A minibinder against a crAss001_48 related protein from Acinetobacter lwoffii

The starting design was a 91-residue helical minibinder that laid its third and fourth helices against a largely helical site on the target, a crAss001_48 related protein from Acinetobacter lwoffii. All structures and outcomes here were computed, with no affinity measurements behind them.

Target sequence: MNKYVKNPIEITAIQYQWTDEPGKSQDEVQDKIAEFVNQDIELVDDVIYLDGVHGQVEVKQGDWVIKQNDQDFYPCSDEVFQQNYTAAQSTWLDRVKLEQERVQKDLSALDKTLDVERKPDFITDEQWIFMTRQQFHMRQYNQILKDRIANAV

Starting binder: DEDDDDDEFELAVELFEKFKGLKASDLSRVDRDDLREFFELAQRLMNRFDEKGDEALRSGATWEELRDEYKVFQAFSRAKEAFYEKLREAQ

Modelled complex:
């Protein structure tokens, strides 16, 4: 059985949630959703109904409307949204933090691999020496990333 | 120079033993010059090991020829990492 990893896809989304604050009233949020999906929406008892690729889409208060493309909309509860989506907009600092996390994970695995009394027979001396050099450079790089994060007050 | 590596190694071990087991709250008791000297020595020794690894790859040396020195450099690499974490905690 072949395994595959799906490429990540950036989406846009808007939450159907309102408050008494200016710019966040029910009518204003409904108008923003209509503009977001580029269609007239129907309202029944505060529930939004709109046309999606696979039929009518029901959006309740608190739900998100997720837009994968101009014609593909999907409703998502706030709980599911918070569990499965992260803001795609990232500052340079967010990107440094993500890189540091990836490097730390890989470095920890490499540390464990190299922390043995004997080199395994299935790996050549050359590869093992490259791995020790990789470890050294990854540790230095990881330290610099940590310093950049600490400096970004 | 290769002959100076052993003297620097012995000094780095002495400095590491001073710092071993200190908590971040104890860093004010460490002589700042000793701490800086340790970091500089440890970095130089780690760089020299990397250079030896590069030379070994070009000359066909075996891992067994590098193994004992690697264990020393690994210890200093981890010690340096640990002290950076302590410094971040102490501010």
């Amino acid at each position: 059985m072949n395994k595959y990893v799906k490429n990540p896809i950036e989406i846009t989304a808007i939450q159907y949630q309102w408050t008494d604050e200016p710019g966040k009233s029910q009518d204003e949020v409904q108008d923003k959703i209509a503009e977001f999906v580029n269609q007239d929406i129907e309202l029944v008892d505060d529930v939004i109904y709109l046309d999606g690729v696979h039929g009518q889409v029901e959006v309740k208060q608190g739900d998100w409307v997720i837009k994968q493309n101009d014609q593909d909309f999907y409703p998502c509860s706030d709980e599911v949204f918070q569990q499965n989506y992260t803001a795609a907009q990232s500052t340079w600092l967010d990107r440094v933090k993500l890189e540091q996390e990836r490097v730390q994970k890989d470095l920890s695995a490499l540390d464990k691999t190299l922390d043995v009394e004997r080199k395994p027979d299935f790996i050549t001396d050359e590869q093992w020496i490259f791995m020790t050099r990789q470890q050294f450079h990854m540790r230095q790089y990881n330290q610099i990333l940590k310093d950049r994060i600490a400096n970004a007050v | 120079d290769e002959d100076d590596d052993d003297d620097e190694f012995e000094l780095a071990v002495e400095l590491f033993e001073k710092f071993k087991g200190l908590k971040a709250s104890d860093l004010s008791r460490v002589d700042r010059d000793d701490l800086r000297e340790f970091f500089e020595l440890a970095q130089r020794l780690m760089n020299r090991f990397d250079e030896k690894g590069d030379e070994a790859l070009r000359s066909g040396a075996t891992w067994e020829e590098l193994r004992d020195e690697y264990k020393v450099f690994q210890a200093f690499s981890r010690a340096k990492e640990a002290f950076y974490e302590k410094l971040r905690e102490a501010q």

Every residue named below with a number under 100 is the binder's, and the rest are the target's. On helix 3, M46 and D50 rested against the target's F136, D50 and D54 formed salt bridges with R133, and L57 covered E126, I129 and F130. On helix 4, W63 nestled against W128 and T132, R67 and K71 paired with E117 in a target loop, and Y70 hydrogen-bonded to Q135. Farther along, E81, E85 and R88 met the oppositely charged R139, K146 and D147. Each step modified the best design so far, the parent sequence, and was compared with it.

S77->A + R78->K left the binder a weaker one in the prediction. On helix 4, S77 had hydrogen-bonded to the target's R139, and R78 had bridged to D111, though it also lay near the positive R139. Alanine and lysine only grazed these partners, so the lost polar contacts probably explain the decline. The parent sequence stayed.

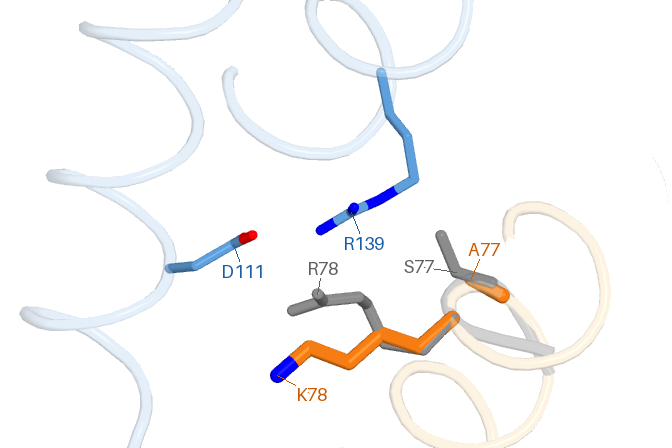
S77->A + R78->K near the target's D111 and R139, with old side chains gray, new ones orange and target residues blue. Throughout, dashed lines are the polar contacts of just the one model drawn; the text goes by what most predictions agree on, which may be fewer bonds.

The L57->Y + R67->I change sharply decreased predicted affinity, and no reliable binding arrangement emerged. Tyrosine may have been too bulky for leucine's place against I129 and F130, while isoleucine could not reproduce arginine's salt bridge and hydrogen bond to E117. Either could have been responsible, and neither was kept.

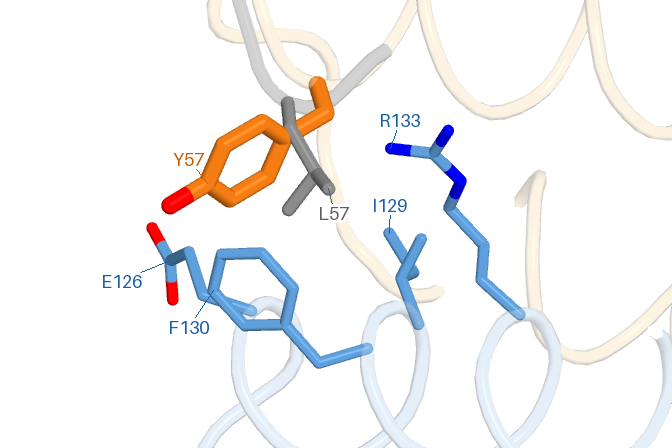
L57->Y, laid onto the earlier design's pose, beside the target's E126, I129, F130 and R133.

F73->Y + Q74->S + E81->D, all on helix 4, improved predicted affinity. Y73 settled against the target's F136, where phenylalanine had made no lasting contact. S74 gave up only marginal contacts, and the shorter D81 preserved the salt bridge to R139. Elsewhere, Y84 gained a hydrogen bond to D147, while R78 left both D111 and R139. The added aromatic packing is a plausible cause, though no substitution was isolated. All three entered the parent sequence.

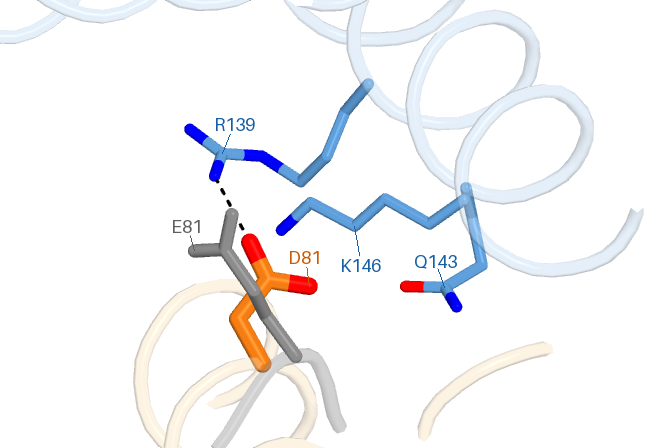
E81->D with the target's R139, Q143 and K146.

Checked in silico, Y73->Q + Y84->F looked like a large downgrade. Q73 lost touch with F136, and F84 still leaned on Q143 but lacked the hydroxyl that had bonded to D147. R78 and R88 also moved near like charges on the target. Both recently gained tyrosine contacts had gone, suggesting that at least one mattered, and the variant was dropped.

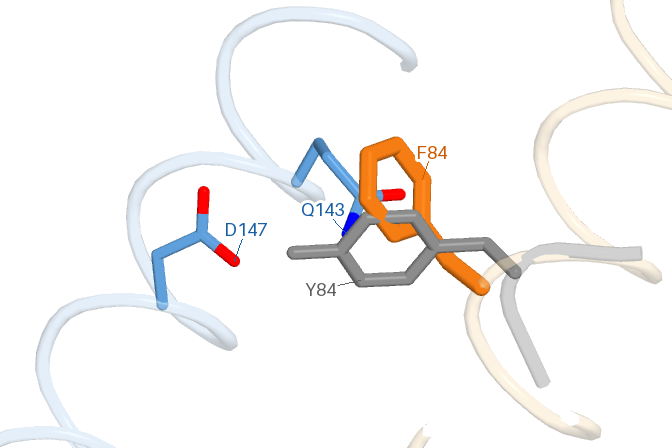
Y84->F beside the target's Q143 and D147.

D54->W + K71->N left a much weaker binder in the model. Tryptophan hardly reached R133, which the aspartate had held in a salt bridge, and asparagine let go of E117. New packing by F49 and Y70 on F136 apparently could not repay the loss of charge pairing on both helices, so the parent sequence stood.

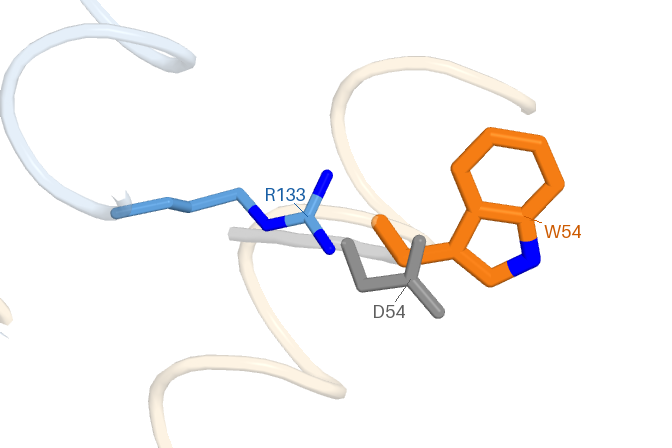
D54->W next to the target's R133.

Within the binder, F49->A + L57->V + E85->D decreased predicted affinity. Locally, little looked amiss: A49 touched F136 where F49 had merely brushed T132, V57 kept leucine's partners, and D85 retained K146 while adding a hydrogen bond to Q143. However, W63 came off I129, Y70 lost its bond to Q135, and Y73 left F136. The smaller side chains may have shifted how the helices sat. They were not retained.

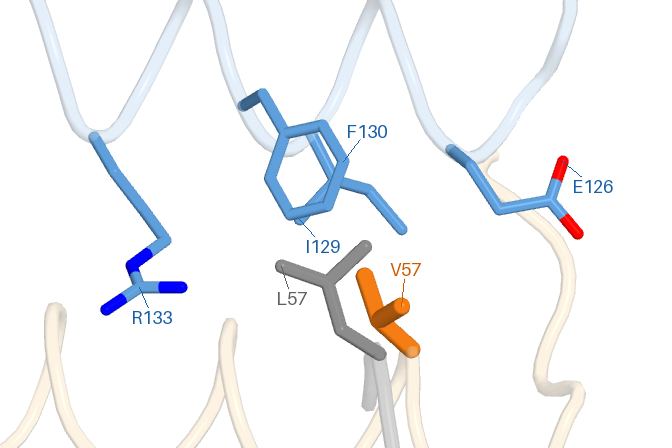
L57->V against the target's E126, I129, F130 and R133.

M46->Y + Y84->N weakened computed affinity. Y46 kept methionine's contact with F136, reached Q140, and added hydrogen bonds to H137 and the target backbone. N84 hydrogen-bonded to Q143 but gave up the ring packing and the bond to D147, while D50 and W63 lost packing on F136 and I129, respectively. Those losses may have outweighed the new bonds, and the pair was set aside.

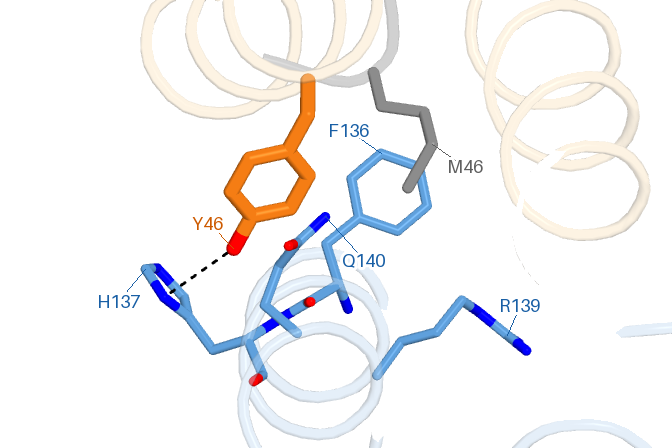
M46->Y among the target's F136, H137, R139 and Q140.

In silico, F49->Y + E64->R + Y70->R looked like a severe downgrade, with no dependable pose for the complex. F49 and E64 had contributed little direct contact, whereas Y70 had lain on T132 and bonded to Q135. Replacing that ring with a flexible, charged chain is the obvious suspect, but the cause could not be assigned. The parent sequence remained.

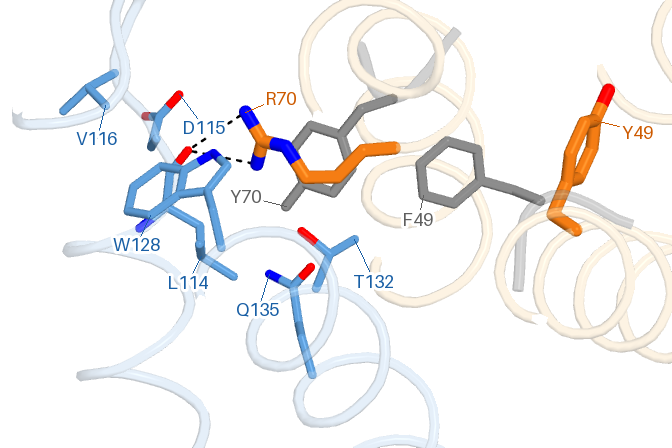
Y70->R and F49->Y near the target's L114, W128, T132 and Q135.

D54->S + Y70->I + S77->D left the binder far weaker by prediction. S54 lost the salt bridge to R133, and I70 kept T132 but could not hydrogen-bond to Q135. D77 bridged to R139 and bonded to Q140, yet D81 lost its own bridge to R139, as though the acids competed. Small or large, a neutral residue at 54 had now accompanied a steep fall. Nothing was carried forward.

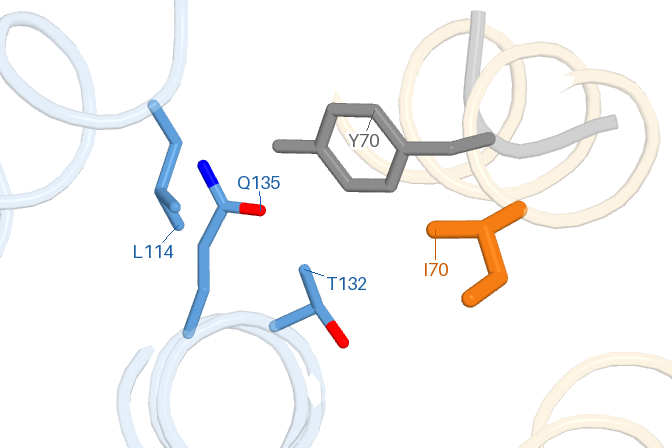
Y70->I beside the target's L114, T132 and Q135.

The F49->N + D81->E change greatly decreased modelled affinity. E81 engaged R139 just as aspartate had, and N49 lost only a glancing contact, so the substituted sites explain little. Y73 did leave F136, and R88 approached the positive K146. Perhaps F49 supported the binder's own packing in a way polar asparagine could not. Both substitutions were discarded.

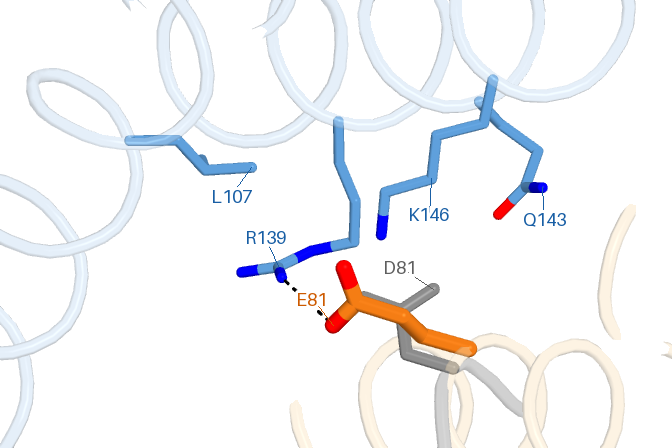
D81->E with the target's L107, R139, Q143 and K146.

N47->W + R67->K + R88->K left predicted affinity about as it was. W47, on helix 3, lay across F136 and H137, where asparagine had scarcely touched F136. K67 made no steady contact, though in this comparison R67 had sat near the like-charged R118. Position 88 only skimmed A150 either way. The extra aromatic surface brought no evident net benefit, and the parent sequence was unchanged.

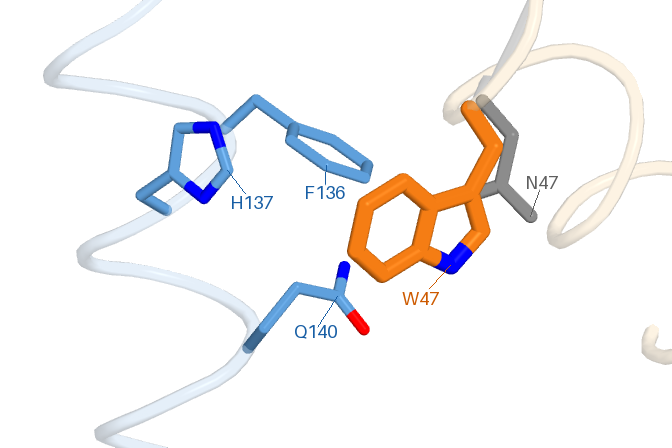
N47->W near the target's F136, H137 and Q140.

Checked in silico on the current parent sequence, S77->A + R78->K looked like an upgrade. A77 exchanged serine's hydrogen bond for packing against R139, K78 formed a salt bridge with D115 in the target loop, and Y84 added contact with K146. The same pair had fared worse in the starting design, where R78 had a bridge to D111 to lose. Here R78 had only brushed D115, which may explain the reversal. Both substitutions joined the parent sequence.

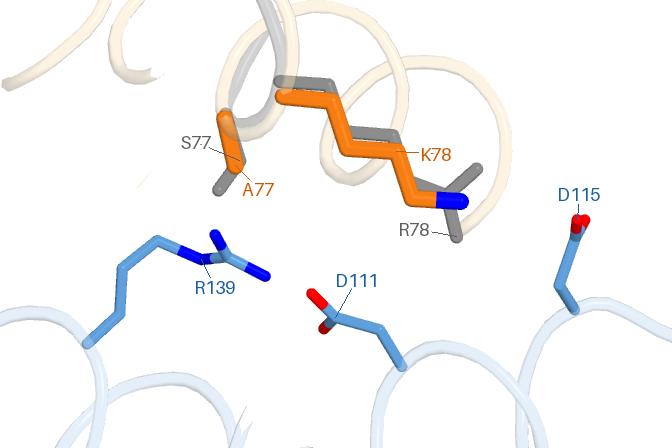
S77->A + R78->K with the target's D111, D115 and R139.

D50->N + D81->W left a much poorer binder in the prediction. N50 stayed on F136, but its salt bridge to R133 became a hydrogen bond and its bond to H137 disappeared. W81 abandoned R139 for Q143 and K146. Each target arginine had lost an acidic partner, a likely reason for the fall, and the variant was rejected.

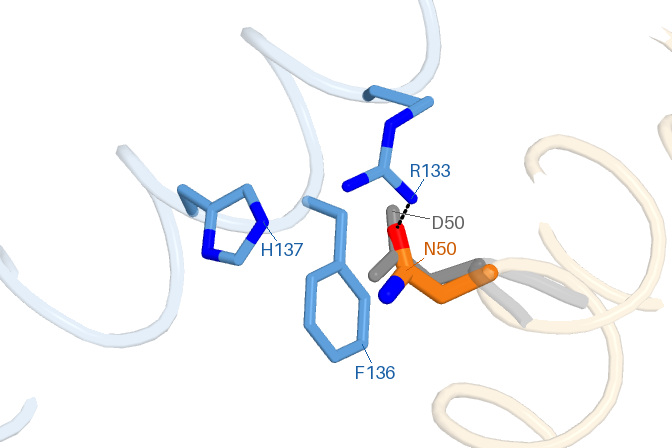
D50->N beside the target's R133, F136 and H137.

Within the binder, G21->P + M46->Q markedly decreased predicted affinity. Q46 still touched F136, although a polar amide probably suits that ring less than methionine does. Position 21, in a loop, made no steady target contact before or after, but proline may have strained the fold. R67 also lost its hold on E117, and Y84 left K146. The parent sequence was retained.

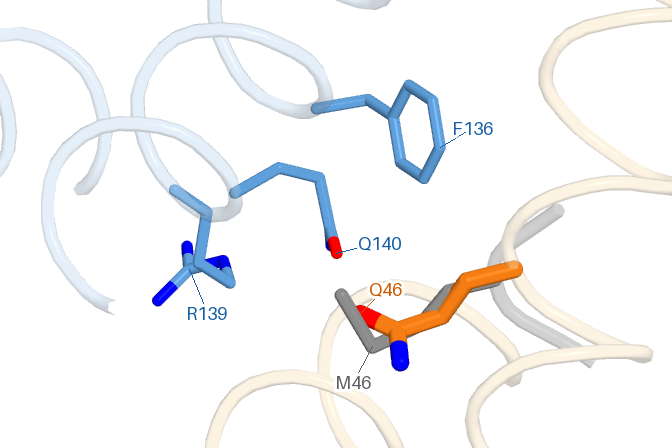
M46->Q near the target's F136, R139 and Q140.

F49->L + A56->I + K71->R greatly weakened computed affinity, leaving no trustworthy pose. F49 and A56 had barely met the target, and arginine could in principle have kept lysine's bridge to E117, so the contacts offer no clear explanation. Reshaping two hydrophobic positions on helix 3 may have disturbed the binder's own packing. None was adopted.

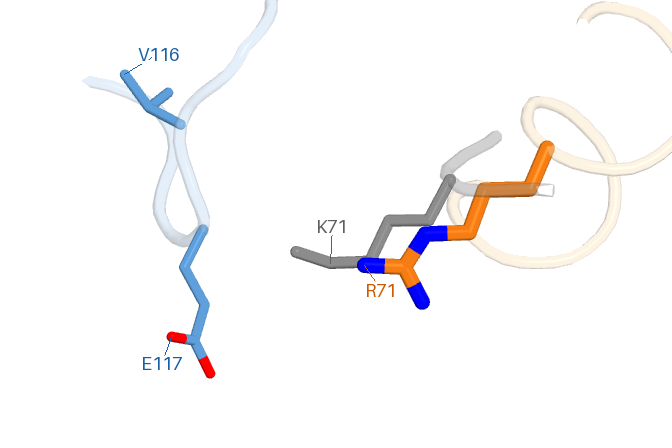
K71->R beside the target's V116 and E117.

The best design overall carried F73->Y + Q74->S + S77->A + R78->K + E81->D. It was predicted to bind far better than the start, through a confidently modelled interface.

Final binder: DEDDDDDEFELAVELFEKFKGLKASDLSRVDRDDLREFFELAQRLMNRFDEKGDEALRSGATWEELRDEYKVYSAFAKAKDAFYEKLREAQ

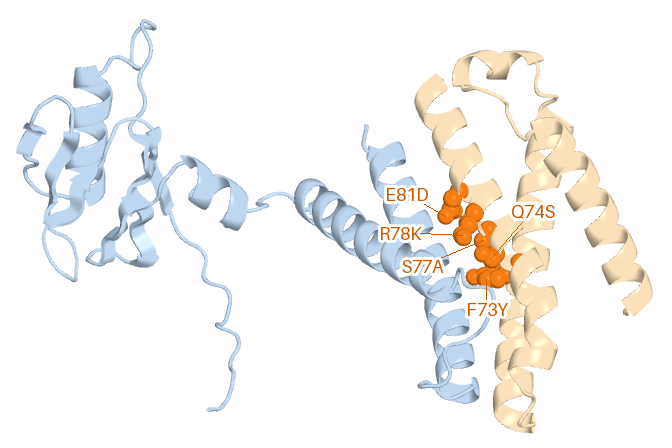
The whole final complex, with the target pale blue, the binder pale orange and side chains that differ from the start as orange spheres.

For this target, the predictions favor a hydrophobic center supported by matched charges, although substitutions always came in groups and individual roles remain inferred. The binder's M46 and Y73 cover F136, while L57, W63 and L66 gather around I129. Tyrosines suit 70 and 84, where they both pack and hydrogen-bond, to Q135 and D147 respectively. Acids suit 50 and 54 opposite R133, 81 opposite R139, and 85 opposite K146. Basic side chains at 67, 71 and 78 complement the loop's E117 and D115, with a small alanine at 77 favored alongside K78 once Y73, S74 and D81 are present.

The predictions argue against neutralizing the acids that face the target's arginines, replacing the interface tyrosines, or putting proline at 21 together with glutamine at 46. F49 is also best left alone, since every variant that changed it fared worse despite its slight contact with the target.